# Fitting a minibinder to a helical face of thymidylate kinase

The binder covered a largely hydrophobic surface on thymidylate kinase from an unclassified Acidobacteriota bacterium. Leucines, valines and alanines from neighbouring helices lined the site, with a short loop and several polar residues at its rim. All structures and outcomes here came from computer prediction, and none from an assay.

Target: MENSLKYPGKLITLEGLDGCGKSTQVALEAERLRHSGFPVTVTREPGGTAVGQQVRDIVLHAERDAVTPLAELALMFAARAEHIEQVILPALRAGELVLCDRFTDSSVAYQGYGRGIPWEVIGSLENLLCQGVRPDLTVILEIDPATGVIRTGHRNRAASESATRFEQEGIEFFDRVRQGYREIARREPDRVRLVNGQGSIAEVHERVQQVVDEFLKAAGKRAVSQFEQGADFP

Starting binder, 78 residues: MTLVERIKALIRKIKKRIRQIKEGTISPEDALREAKKASRELASIVFDLENTEEVRRLFKELLMDFIEFTLLVQKLFQ

The two are predicted to dock like this:
Amino acid sequence: MENSLKYPGKLITLEGLDGCGKSTQVALEAERLRHSGFPVTVTREPGGTAVGQQVRDIVLHAERDAVTPLAELALMFAARAEHIEQVILPALRAGELVLCDRFTDSSVAYQGYGRGIPWEVIGSLENLLCQGVRPDLTVILEIDPATGVIRTGHRNRAASESATRFEQEGIEFFDRVRQGYREIARREPDRVRLVNGQGSIAEVHERVQQVVDEFLKAAGKRAVSQFEQGADFP
Amino acid sequence: MTLVERIKALIRKIKKRIRQIKEGTISPEDALREAKKASRELASIVFDLENTEEVRRLFKELLMDFIEFTLLVQKLFQ
Repeated sequence: MENSLKYPGKLITLEGLDGCGKSTQVALEAERLRHSGFPVTVTREPGGTAVGQQVRDIVLHAERDAVTPLAELALMFAARAEHIEQVILPALRAGELVLCDRFTDSSVAYQGYGRGIPWEVIGSLENLLCQGVRPDLTVILEIDPATGVIRTGHRNRAASESATRFEQEGIEFFDRVRQGYREIARREPDRVRLVNGQGSIAEVHERVQQVVDEFLKAAGKRAVSQFEQGADFP
Repeated sequence: MTLVERIKALIRKIKKRIRQIKEGTISPEDALREAKKASRELASIVFDLENTEEVRRLFKELLMDFIEFTLLVQKLFQ
């Protein structure tokens, strides 16, 4: 229920199916915003901290049934809590734009809609561990589920790693996740914007930057290029 | 048992298993069995969470100990 209004910075998250191009779009948008004069921190989940990497290692290499789905979800939230404390909150307090590749909406989409964990349980973990930090804007890059399965399969073969628990799922799982992202956007239309993630990298980035610019204007954030609106002036 | 007592009890169990692994006094198979039990108990706690500062603090400690325990068990099977 709490929002992020208690910090001068803004948390912008990118979400979507595996293979939707989130990391590419985060890098492009960060470069654009920095060139415009915004202070930007780029980060991601999992793996944004040492704890996040440990959780990733557990998820990738867990013996069958050694970690229950609810325990796994709790570990992801432990990684998130550490990421909030060590990376996100300091940047938000410093007045930065934080661009984060995946956040709590991923848990709702994948573990909630994909795996059937009750969203009330996900909400309880968020309320307990996330210190009221919520995205100010979430951009969901939507792609066809079949495209996501194909792109993920090629990545796993090229990387020679075992598939993650989610990447081994079939098209039906990814369709549930996509529908989950659509429902997230329907429930919170002021925070969450669904963007067509299909097309060239440049075409998708044009859509992303338009949404981000609209958000920044509505939030009263301007690049530090004029005296009237600067994070340099407390 | 209260939620707080359940969290504290699980922390104690996990810390004991971590010590046993580090001292070499538990077999890999027994350590895995105990990790599965801890995971189920953790899941039960997640289902019953309360939003208080004491639960937040203790639950964070529990999660960090469970991460260490799980990683140590994984190493025993490599």

The binder docked through its second helix, its third helix and the loop connecting them. Each trial mutated the current lead and was compared with it.

## The second helix and connecting loop

Trial 1 combined Leu42Glu in the second helix with Asn51Glu in the loop, and ranked far worse. Leu42 had packed against target Ala71, whereas glutamate only grazed it. Glu51 added a hydrogen bond to target Asn127, but binder Arg56 lost its bond to the backbone of target Leu128. Putting a charge against a nonpolar surface was a plausible cost.

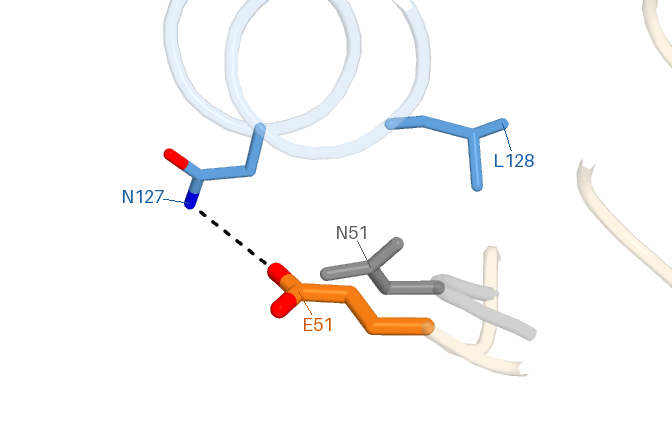
Asn51Glu beside target Asn127 and Leu128, with the old side chain gray, the new one orange and target residues blue. Only one of the repeated predictions is pictured each time, with dashes for its possible hydrogen bonds; the description keeps to bonds found in a majority of the models.

Trial 2 paired Ala35Leu in the second helix with Phe77Asn at the end of the third, and predicted binding was greatly improved. Leucine reached target Ala66, which alanine had only brushed. Binder Val46 and Phe47 also settled against target Leu70, and binder Phe66 against target Val67. Position 77 made no lasting contact either way. Tighter packing may explain the gain, though neither mutation was tested alone. Both entered the current lead.

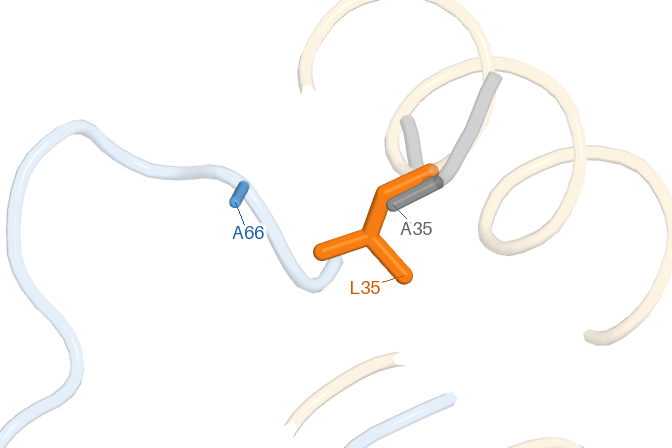
Ala35Leu next to target Ala66.

Trial 3, Leu35Met with Arg40Ile in the second helix, had a negative predicted effect. Methionine still lay against target Ala66, and position 40 stayed at the fringe of target Thr68. Binder Phe66 slipped off target Val67, but the contacts otherwise explained little.

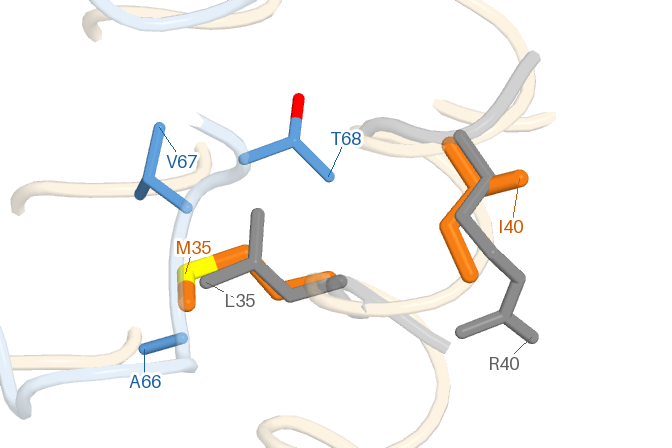
Leu35Met and Arg40Ile near target Ala66, Val67 and Thr68.

## The hydrophobic middle

Trial 4 made Phe47Ile in the second helix and Thr70Trp in the third, and predicted binding was sharply reduced. Isoleucine kept target Leu70 but lost Val121. Tryptophan extended beyond threonine's partner, target Ile58, to Ala62, Val67 and Leu75. Extra contact did not ensure a better fit: the large ring may have crowded the site, or the lost phenylalanine may have mattered more.

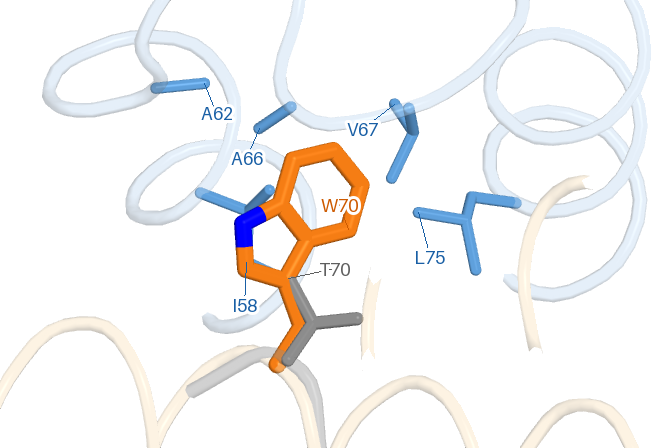
Thr70Trp among target Ile58, Ala62, Val67 and Leu75.

In trial 5, Asn51Asp in the loop and Leu63Glu in the third helix ranked far worse. Aspartate loosened the contact with target Asn127. Leu63 had covered target Ala74 and Ala78, while glutamate left Ala74 and hydrogen-bonded to the Ala78 backbone. Such a bond probably could not repay the cost of stripping water from a carboxylate.

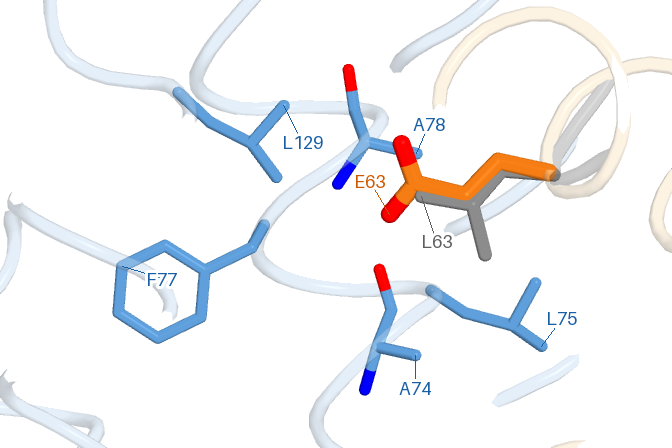
Leu63Glu beside target Ala74, Leu75 and Ala78.

Trial 6 tested Phe66Asn and Asn77Gln in the third helix, with a strongly negative predicted effect. The phenyl ring had spanned target Val67, Ala71 and Leu75, of which asparagine retained only Leu75. Binder Ser39 also lost a hydrogen bond to target Thr68. Since position 77 stayed clear of the target, losing the ring was the likelier cause.

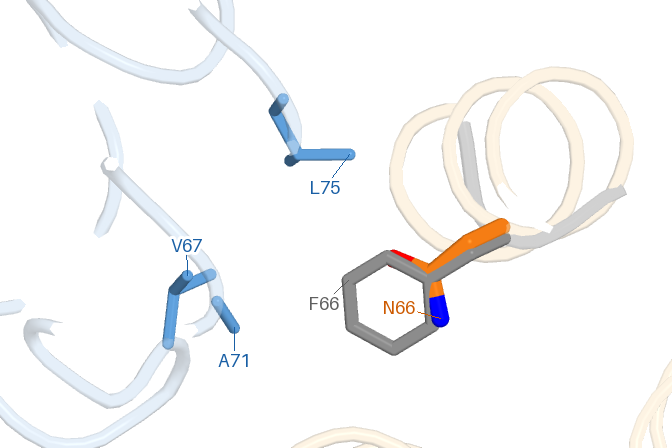
Phe66Asn facing target Val67, Ala71 and Leu75.

## The rim and the packing beside it

Trial 7 introduced Ala43Asp in the second helix and Gln74Arg in the third, and ranked better. Ala43 had simply rested on target Leu70. Aspartate kept that contact and hydrogen-bonded to target Thr68 and the Ala71 backbone, near the start of a helix, where exposed amide groups often suit a carboxylate. Gln74 had hardly engaged the target, but arginine lay against its His61 and formed a salt bridge and a backbone hydrogen bond with its Asp57. Either mutation could have helped, and both joined the current lead.

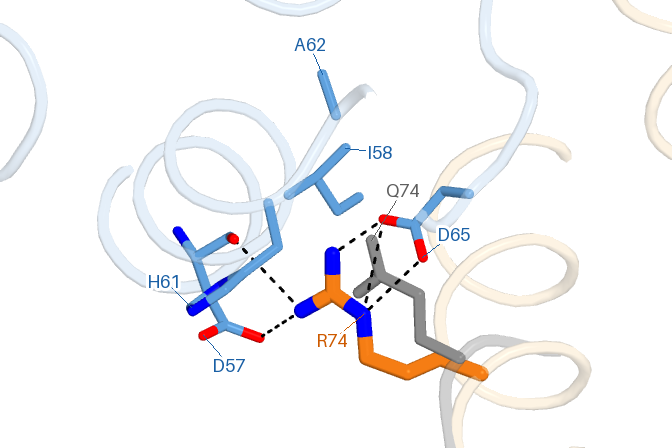
Gln74Arg near target Asp57, Ile58 and His61.

Trial 8, Glu50Thr in the loop with Arg74Phe, left predicted binding essentially unchanged. Position 50 only skimmed target Leu128 before and after. Phenylalanine kept target His61 but gave up the bonds to Asp57. That salt bridge therefore seemed dispensable, although a new one between binder Lys36 and target Asp65 may have compensated.

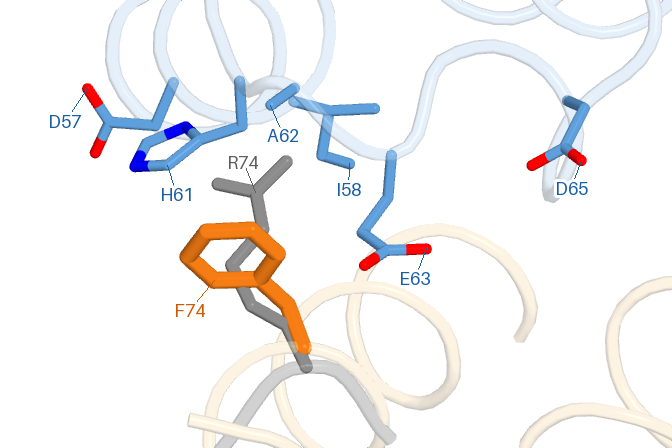
Arg74Phe near target Asp57 and His61.

With Leu35Val and Leu42Phe in trial 9, predicted binding was reduced. Leu35 had no steady contact in the current lead, and valine merely brushed target Asp65 and Ala66. Phe42 touched target Ala74 as well as Ala71, while binder Phe66 lost target Val67. The ring may have disturbed nearby packing, or valine, a poorer helix former, may have been responsible.

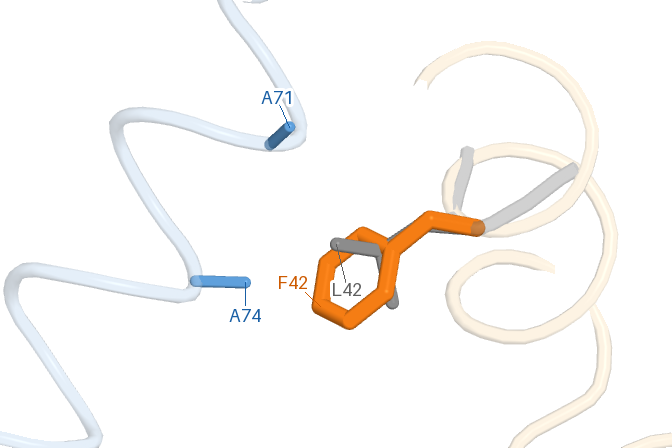
Leu42Phe against target Ala71 and Ala74.

Trial 10 combined Thr70Ile and Leu71Glu in the third helix and ranked about level. Isoleucine added target Val67 to the existing Ile58 contact. Glutamate traded packing on target Gln54 and Ile58 for a hydrogen bond to Gln54. A gain and a loss may have cancelled, so the current lead stood.

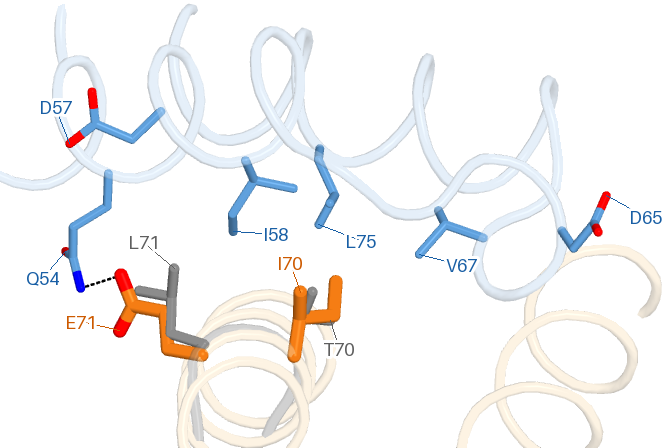
Thr70Ile and Leu71Glu around target Gln54, Ile58 and Val67.

For trial 11, Ser39Thr and Asp43His in the second helix, the predicted effect was strongly negative. Ser39 had hydrogen-bonded to both the side chain and backbone of target Thr68, whereas threonine only pressed against it. Histidine kept target Leu70 but lost the bonds to Thr68 and Ala71. This polar cluster apparently had little room for larger side chains.

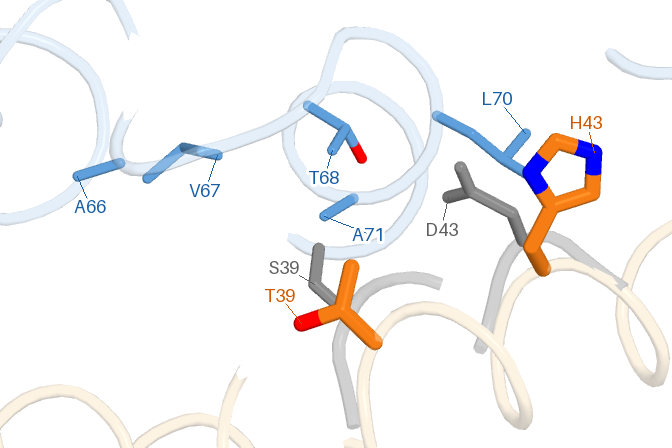
Asp43His and Ser39Thr around target Thr68, Leu70 and Ala71.

Trial 12, Arg40Lys with Arg74Tyr, had a roughly neutral predicted effect. Lysine, like arginine, stayed marginal to target Thr68. Tyrosine exchanged the bonds to target Asp57 for packing on Ile58 and kept His61, again suggesting that an aromatic ring could stand in for arginine. The current lead was retained.

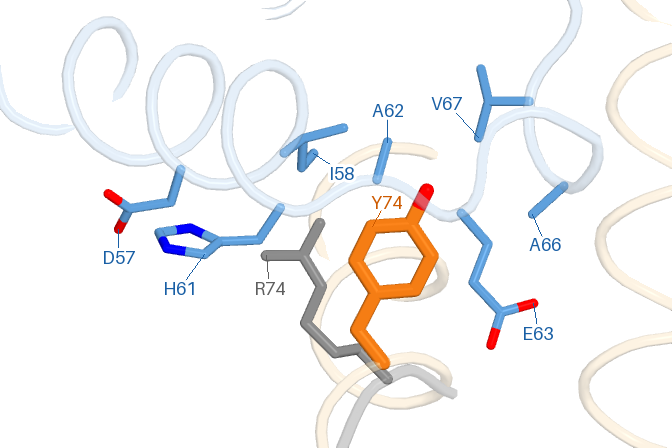
Arg74Tyr beside target Asp57, Ile58 and His61.

## Around target Leu125 and Leu128

Trial 13 made Thr52Ser in the loop and Glu68Lys in the third helix, and predicted binding was unchanged. Both residues at position 52 only grazed target Leu128, and position 68 had no stable partner, which likely explained why even a charge reversal was tolerated.

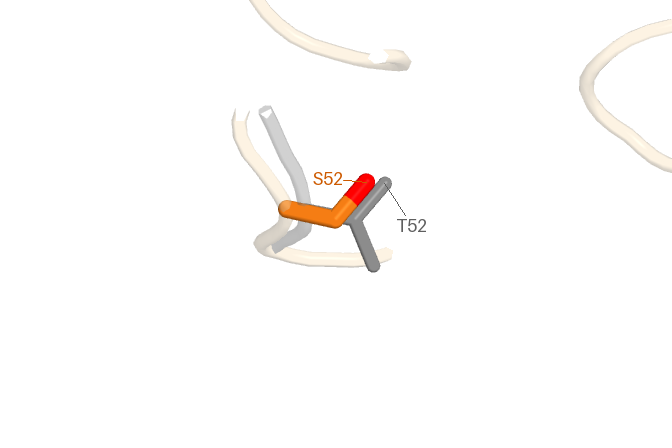
Thr52Ser, with no target residue close enough to draw.

Val55Ile and Phe59Met, both in the third helix, ranked about the same as the current lead in trial 14 and were not kept. Isoleucine preserved the contact with target Leu128. Phe59 had covered target Leu125, Leu128 and Leu129, while methionine held only Leu128. Staying hydrophobic may have sufficed, perhaps helped by binder Leu49 meeting target Ser124.

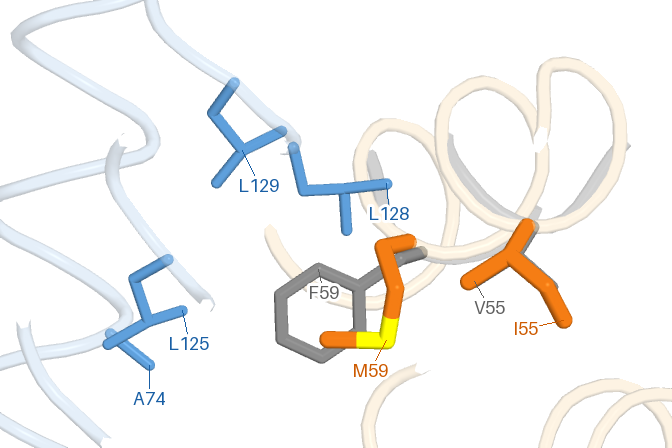
Phe59Met and Val55Ile near target Leu125, Leu128 and Leu129.

Trial 15 paired Val46Tyr in the second helix with Arg56Asn in the third, and ranked far worse. Val46 had sat between target Leu70 and Leu125, and Arg56 had packed on target Leu128 and bonded to its backbone. The variant could not be docked reliably, so its contacts were unknown. Tyrosine may have been too bulky, or asparagine too short.

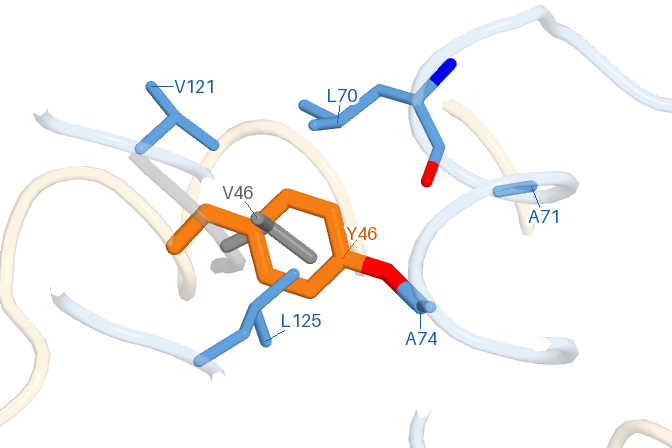
Val46Tyr near target Leu70, Val121 and Leu125.

In trial 16, Phe59His with Arg74Leu greatly reduced predicted binding. Again no trustworthy arrangement emerged. The mutations removed the phenyl ring from the target's leucine cluster and the arginine from its Asp57 and His61. Because position 74 had tolerated other uncharged residues, polar histidine among the leucines was the likelier problem, though this was not isolated.

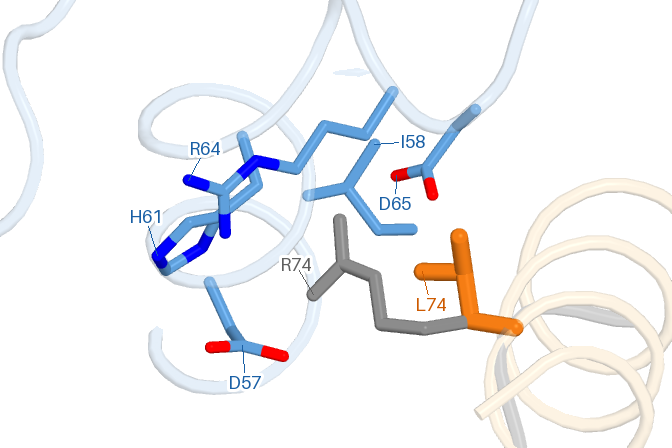
Arg74Leu, with the variant overlaid on the earlier design's pose, near target Asp57, Ile58 and His61.

## The whole interface

The best design came from trial 7 and carried Ala35Leu, Ala43Asp, Gln74Arg and Phe77Asn. It ranked far better than the start, with a confidently predicted interface.

Final binder: MTLVERIKALIRKIKKRIRQIKEGTISPEDALRELKKASRELDSIVFDLENTEEVRRLFKELLMDFIEFTLLVRKLNQ

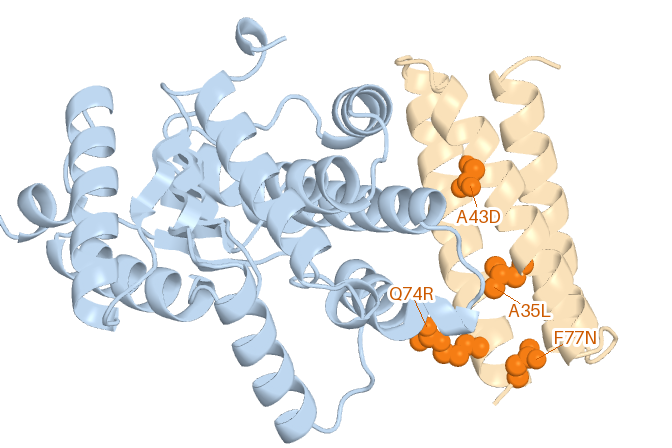
The final complex, with the target pale blue, the binder pale orange and side chains that differ from the start as orange spheres.

The predictions favored a close-fitting hydrophobic middle: binder Leu42 and Leu63 over the target's alanines, Val46 and Phe47 on its Leu70, Phe66 on its Val67 and Leu75, and phenylalanine or methionine at 59 against its leucine cluster. Binder Ile67, never varied, also packed there.

At the rim, they favored small hydrogen-bonding residues, binder Ser39 and Asp43, beside target Thr68, and arginine or an aromatic ring at binder position 74 beside target His61. Leu35 and Arg56 looked worth keeping, while binder positions 50, 52 and 68 appeared permissive. Since every mutation came with a partner, these preferences remained inferences. The predictions argued against charged or polar residues at binder positions 42, 59, 63 and 66, and against large rings at 42, 46 and 70, even where those added contacts.